The target is a response regulatory domain-containing protein from Flavobacteriaceae.

Target sequence: MNVLYVEDNKINAMVMDKMLSRNDSNVIIAENGSQALKVVKEEALDLILVDINLGLNQMDGCELLQRFRKLDILKNIPVFAVTAYAMPGDEQRFINIGFDNYFSKPVNFDQLLSVISKIGTSQTT

Starting binder: SKFFPASMPDAEFRRQWLEADREFRGMDAELRRLLRALPRRPSPRRRYLEMQLGELREVRQEFLRLWRARQ

Here is the predicted structure of the unmutated complex.
Amino acid sequence: MNVLYVEDNKINAMVMDKMLSRNDSNVIIAENGSQALKVVKEEALDLILVDINLGLNQMDGCELLQRFRKLDILKNIPVFAVTAYAMPGDEQRFINIGFDNYFSKPVNFDQLLSVISKIGTSQTT
Amino acid sequence: SKFFPASMPDAEFRRQWLEADREFRGMDAELRRLLRALPRRPSPRRRYLEMQLGELREVRQEFLRLWRARQ
Repeated sequence: MNVLYVEDNKINAMVMDKMLSRNDSNVIIAENGSQALKVVKEEALDLILVDINLGLNQMDGCELLQRFRKLDILKNIPVFAVTAYAMPGDEQRFINIGFDNYFSKPVNFDQLLSVISKIGTSQTT
Repeated sequence: SKFFPASMPDAEFRRQWLEADREFRGMDAELRRLLRALPRRPSPRRRYLEMQLGELREVRQEFLRLWRARQ
């Protein structure tokens, strides 16, 4: 499974890469929205994880989602929100914007991996 | 390392290290808080939180080695 993780923090990116690689995912890191937009045009992806807060003077994750949804190549690719700054109601707000799921930091990897495994079960038995 | 290329200037590496160490301490504390809130008996949730904490600490040890190599 090819996963794009949009994250500007090195520790968060290294942990996500390590945890998903243990479950046979290939993880590509983009440090900002501009890098992410390049990656989605160059790589075949199965999942996108977006940190909502990508730092000062950067495209935020909600704007990035809107850009992704304009690209036909991503039409059926799930996009999950990941955030350190969850306010009450944020999960519903991100789902209403168009994210397919939501995870607060520190990420609950047993929940994330459970959701990811359902993406992979489209294979024949 | 794909996260800390050898070409990164030492000043930039130090800056990113200090920021990451602050984030590490926050994440480590939150994971320990979550583990203390669970029943002590084995469970899938407890196992994954313990694994996540271990992975976080291994990542920190890796870039501690990178720091020392630059001294």

Every structure and outcome here is a prediction, with no experimental measurement behind it.

What does histidine in place of the binder's Glu30 do?

Result: The calculation sees little difference. Neither side chain keeps a steady hold on the target from this spot in the first helix. The starting binder remains the parent, the best design so far, on which each mutant is built and judged.

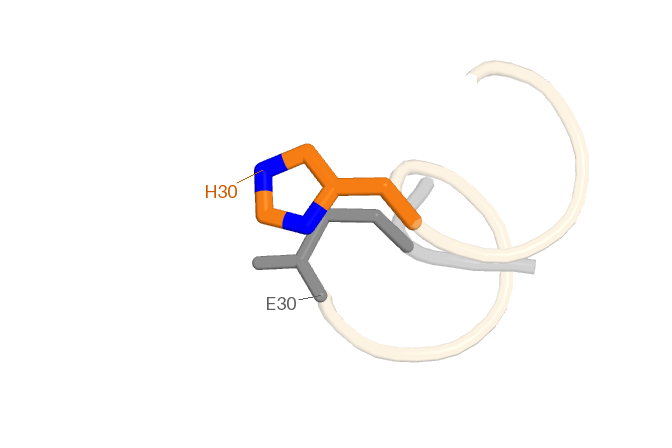
Histidine (orange) in place of Glu30 (gray), with the old binder overlaid on the new pose and no target residue (otherwise blue) near enough to draw. In every panel, a dashed line is a polar contact in that particular model; the text follows the consensus of the predictions, so the two can differ.

Does arginine in place of Glu55, in the binder's second helix, make a difference?

Result: Predicted affinity hardly moves. Glu55 forms salt bridges with target Lys18 and Arg22 and rests against Met19. Arginine keeps Met19 and reaches target Phe109 and Asp110 instead, while binder Glu58 loses its own bridge to Lys18. The new salt bridge with Asp110 may offset the losses.

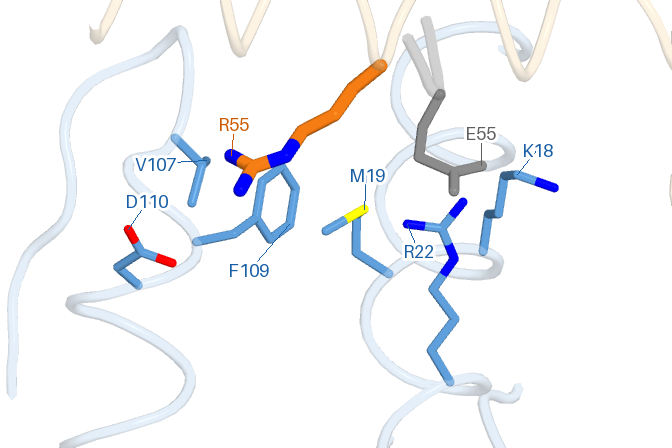
Arginine in place of Glu55, with target Lys18, Met19, Arg22, Phe109 and Asp110.

What about lysine in place of Gln52, in the same helix?

Result: The calculation disfavors it. Gln52 hydrogen-bonds to the backbone of target Val107 and leans on Phe109. The mutant cannot be placed reliably, but a long, charged side chain plausibly suits this site less well than a neutral amide.

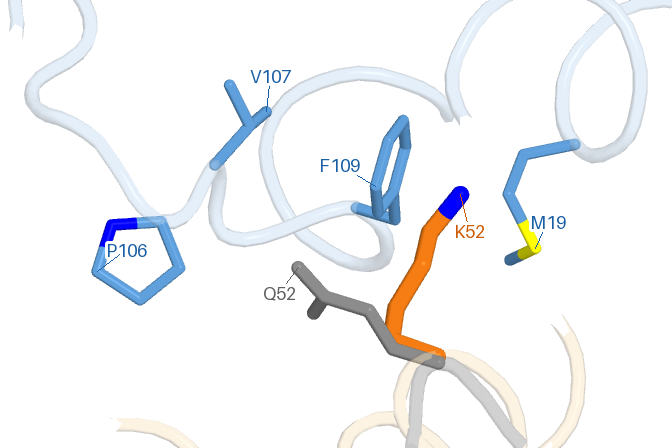
Lysine in place of Gln52, overlaid on the parent's pose, with target Pro106, Val107 and Phe109.

How does the binder fare with glutamate in place of Val59?

Result: This swap is predicted to destabilize the complex. Val59, in the second helix, sits against target Met14 and Val15. The mutant has no dependable pose, and the likely problem is a charge pressed onto a nonpolar patch.

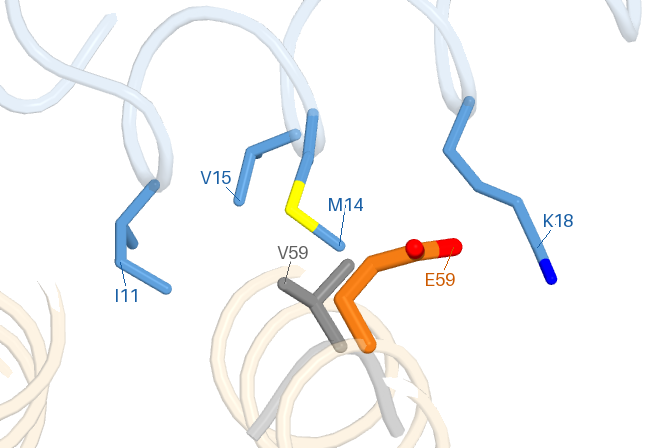
Glutamate in place of Val59, with target Ile11, Met14, Val15 and Lys18.

What happens with glutamine in place of Glu23, in the binder's first helix?

Result: It is expected to enhance affinity greatly, and this mutant becomes the parent. Glu23 only grazes target Asn9, whereas glutamine settles against Asn9 and Ile11 and hydrogen-bonds to the Lys10 backbone. The two side chains are nearly the same size, so the gain probably comes from shedding the charge and making that bond.

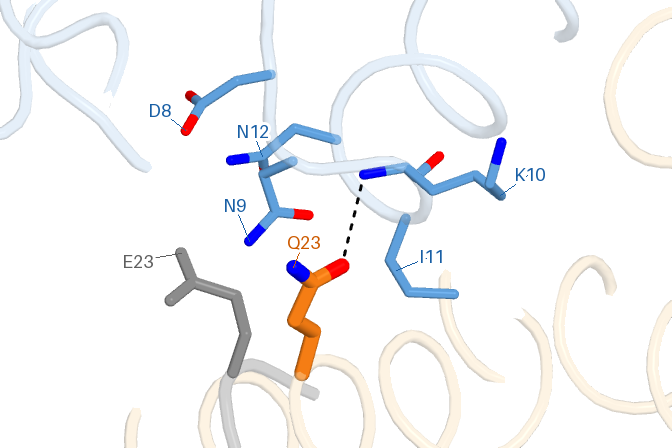
Glutamine in place of Glu23, with target Asp8, Asn9, Lys10 and Ile11.

And aspartate in place of the new Gln23?

Result: The mutant is inferior by the score. Aspartate touches and hydrogen-bonds to target Asn9, but gives up Ile11 and the Lys10 backbone. It seems too short to do glutamine's job, and it restores the negative charge.

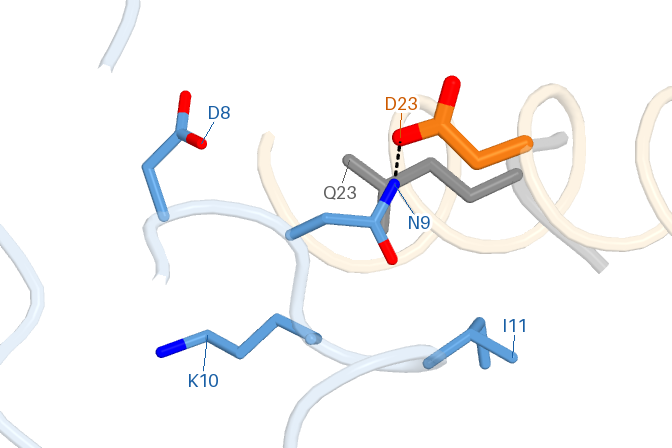
Aspartate in place of Gln23, with target Asp8, Asn9, Lys10 and Ile11.

What comes of serine in place of binder Val59?

Result: The calculation strongly disfavors it. No trustworthy pose emerges, but small, polar serine would cover target Met14 and Val15 poorly compared with valine. Taken with the glutamate mutant, this suggests that the position needs a hydrophobic side chain, and that being uncharged is not enough.

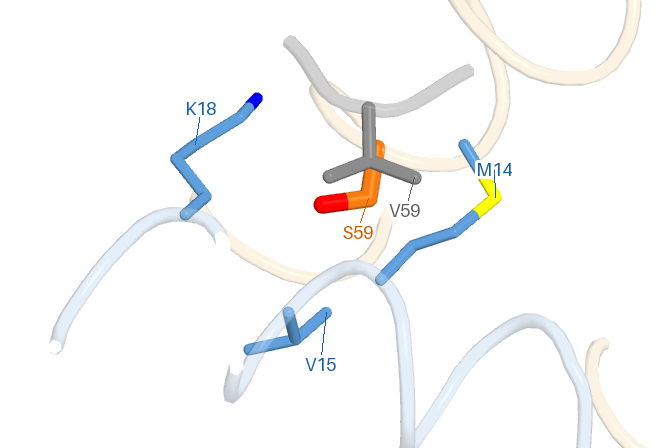
Serine in place of Val59, with target Met14, Val15 and Lys18.

Does phenylalanine in place of Met27, in the binder's first helix, shift the balance?

Result: Mutant and parent are about level by the score, so methionine stays. Met27 lies against target Ile11 and Asn12. The ring meets target Pro106 instead, as does binder Leu34, in what looks like an even trade.

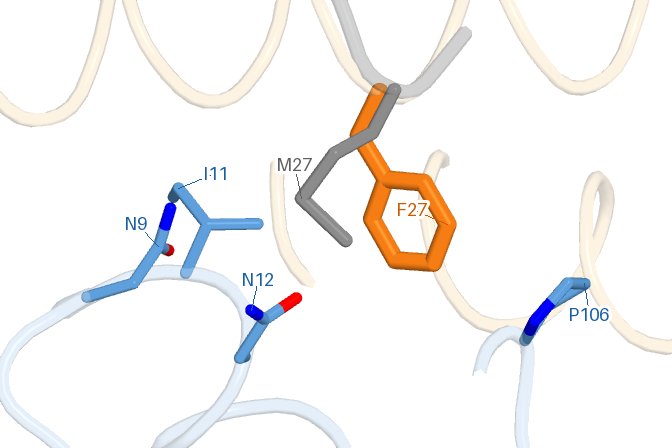
Phenylalanine in place of Met27, with target Asn9, Ile11, Asn12 and Pro106.

What does asparagine in place of binder Gln52 do?

Result: It is predicted to stabilize the complex substantially, and it joins Gln23 in the parent. The shorter amide keeps the bond to the target's Val107 backbone and the contact with Phe109, and adds Pro106. Binder Leu34 and Leu49 also reach Pro106, although binder Tyr48 loses its hydrogen bonds to the target backbone from Pro106 to Asn108. Unlike lysine, asparagine preserves the amide, and its shorter reach may let the helices close around this loop.

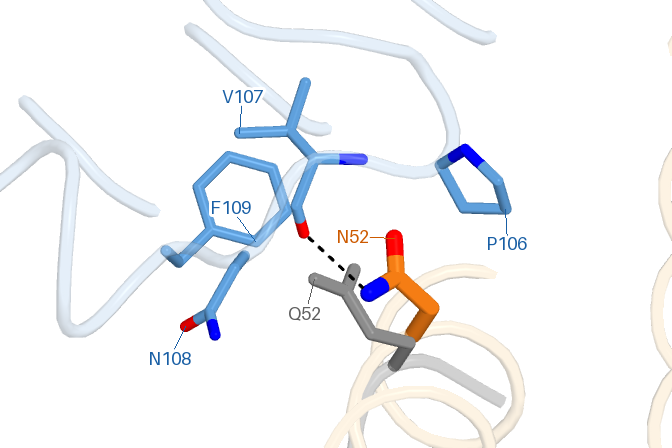
Asparagine in place of Gln52, with target Pro106, Val107, Asn108 and Phe109.

How about alanine in place of Tyr48, one turn away on the binder's second helix?

Result: Expected affinity is about the same, and the parent keeps tyrosine. Tyr48 contacts target Val107 and Asn108, while alanine retains only Asn108. With its hydrogen bonds to that loop already gone, the tyrosine apparently contributes little.

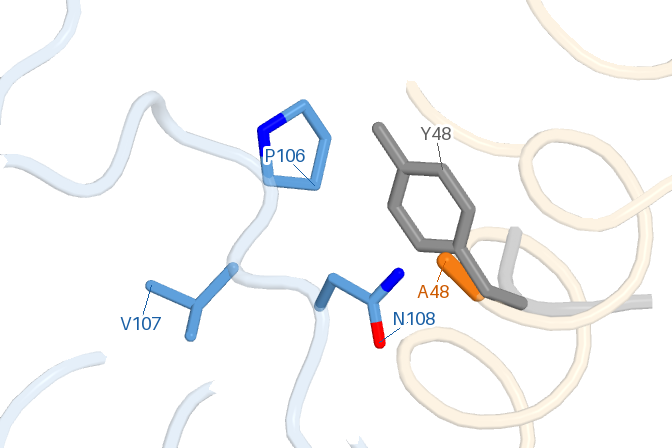
Alanine in place of Tyr48, with target Pro106, Val107 and Asn108.

What follows from glutamine in place of Phe4, in the binder's N-terminal loop?

Result: The swap is expected to reduce affinity sharply. Phe4 rests on target Lys10, but glutamine finds no lasting partner and the binder adopts a different pose. An aromatic ring can cover the hydrocarbon stem of a lysine, and here it may also help orient the binder.

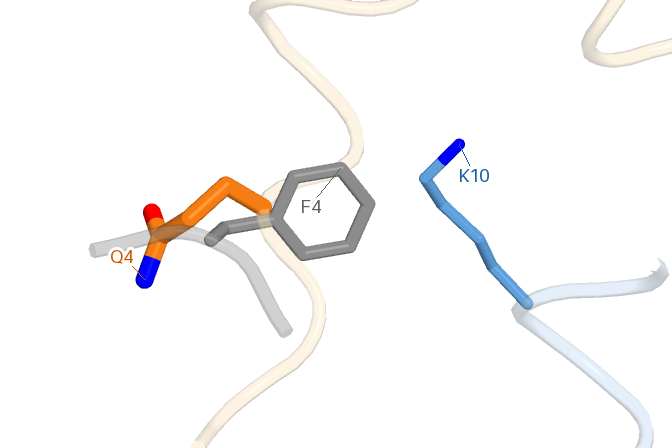
Glutamine in place of Phe4, with target Lys10.

Does asparagine in place of Met51, in the binder's second helix, matter?

Result: The calculation has no clear preference. Met51 merely brushes target Met19, Phe109 and Asp110, and asparagine makes no consistent contact, so there seems to be little to lose.

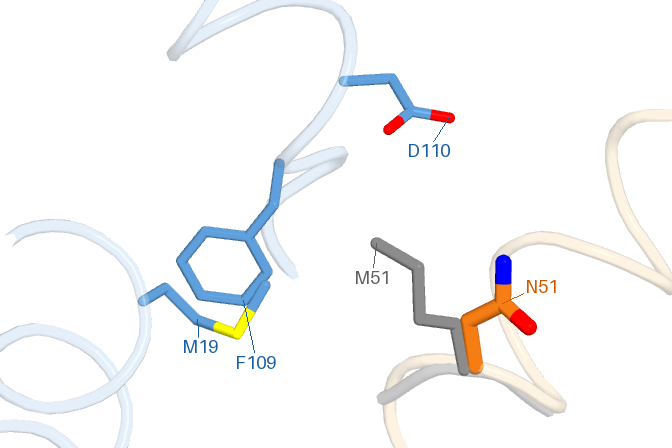
Asparagine in place of Met51, with target Met19, Phe109 and Asp110.

How does tyrosine in place of binder Gln23 compare?

Result: It is far inferior by the score. Tyrosine still touches target Asn9 and Ile11 and adds a hydrogen bond to Asn12, but the bond to the Lys10 backbone disappears. Binder Met27 loses target Ile11 and Asn12, and binder Leu34 loses Pro106, though binder Phe63 gains Ile11 and Met14. The bulky ring probably disturbs the surrounding fit.

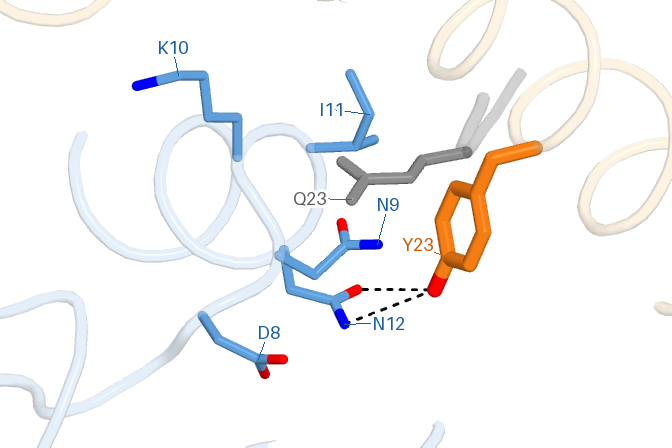
Tyrosine in place of Gln23, with target Asn9, Lys10, Ile11 and Asn12.

What about aspartate in place of Glu58, in the binder's second helix?

Result: The predicted stability of the complex is essentially unchanged, and Glu58 stays. Both acids form a salt bridge with target Lys18. Only glutamate also lies along that lysine, so the charge pairing seems to matter more than the length.

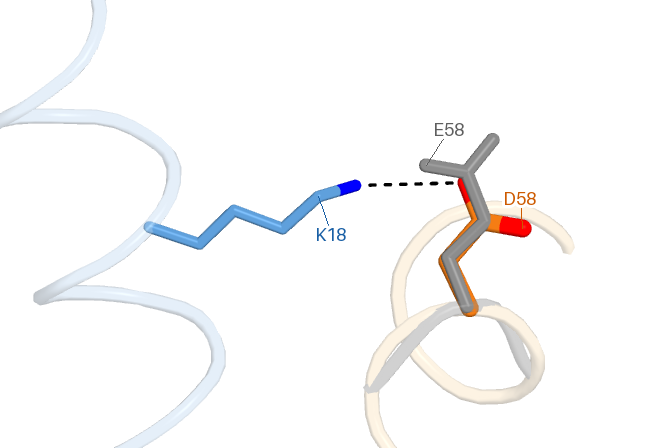
Aspartate in place of Glu58, with target Lys18.

What happens with methionine in place of Phe63, farther along that helix?

Result: The calculation favors it, and the swap is carried forward. In the parent, Phe63 only skims target Met14. Methionine nestles against both Ile11 and Met14, and binder Phe4 now reaches Met14 too. A flexible nonpolar chain may follow this surface better than a rigid ring.

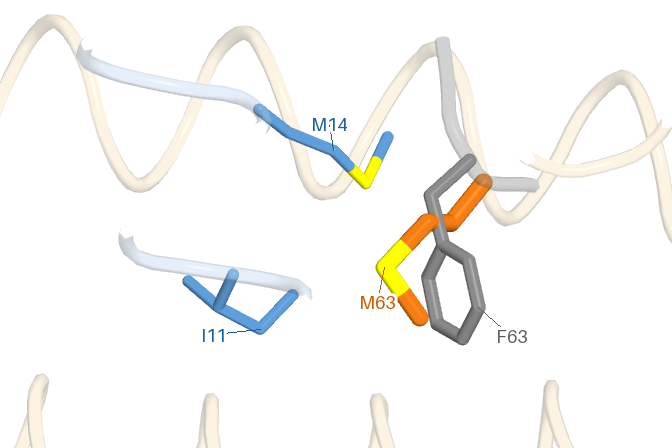
Methionine in place of Phe63, with target Ile11 and Met14.

What is the effect of alanine in place of Phe24, in the binder's first helix?

Result: The two are roughly tied by the score, so Phe24 remains. Both residues contact target Ile11, which suggests that most of the ring is dispensable there.

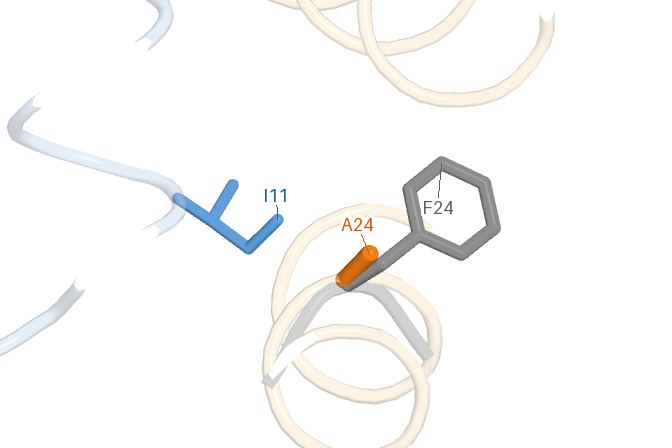
Alanine in place of Phe24, with target Ile11.

The best design overall has glutamine in place of Glu23, asparagine in place of Gln52 and methionine in place of Phe63. It is far superior to the start by the score, and its interface is predicted with confidence.

Its sequence: SKFFPASMPDAEFRRQWLEADRQFRGMDAELRRLLRALPRRPSPRRRYLEMNLGELREVRQEMLRLWRARQ

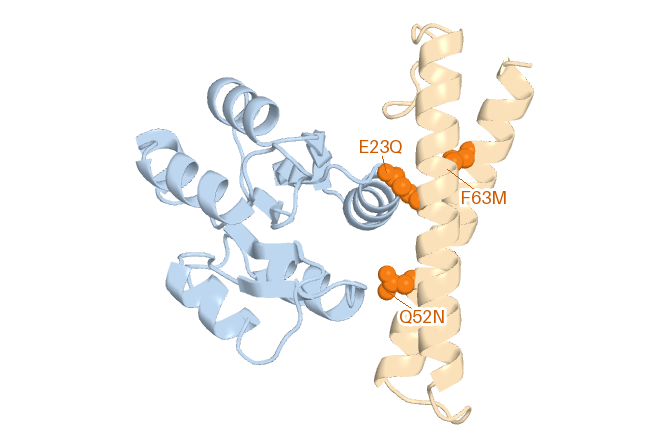
The final complex, with the target pale blue, the binder pale orange and the side chains that differ from the start as orange spheres.

For this target, the predictions favor a binder that covers the nonpolar helical patch of Ile11, Met14 and Val15 with hydrophobic side chains. Binder Val59 and Met63 do this, alongside Phe3 and Met27, while aromatic Phe4 spans target Lys10 and Met14. They also favor two neutral amides of suitable length that bond to the target's backbone: Gln23 to Lys10, and Asn52 to Val107, with binder leucines gathered around the neighboring Pro106.

Salt bridges join binder Lys2 to target Asp17, Arg47 to Asp110, Glu55 to Lys18 and Arg22, and Glu58 to Lys18. The swaps tried at binder positions 55 and 58 make little computed difference, as do those at 24, 27, 30, 48 and 51. What the predictions disfavor is a polar or charged residue at 59, an acid or a bulky ring at 23, lysine at 52, and trading the ring at 4 for a polar side chain.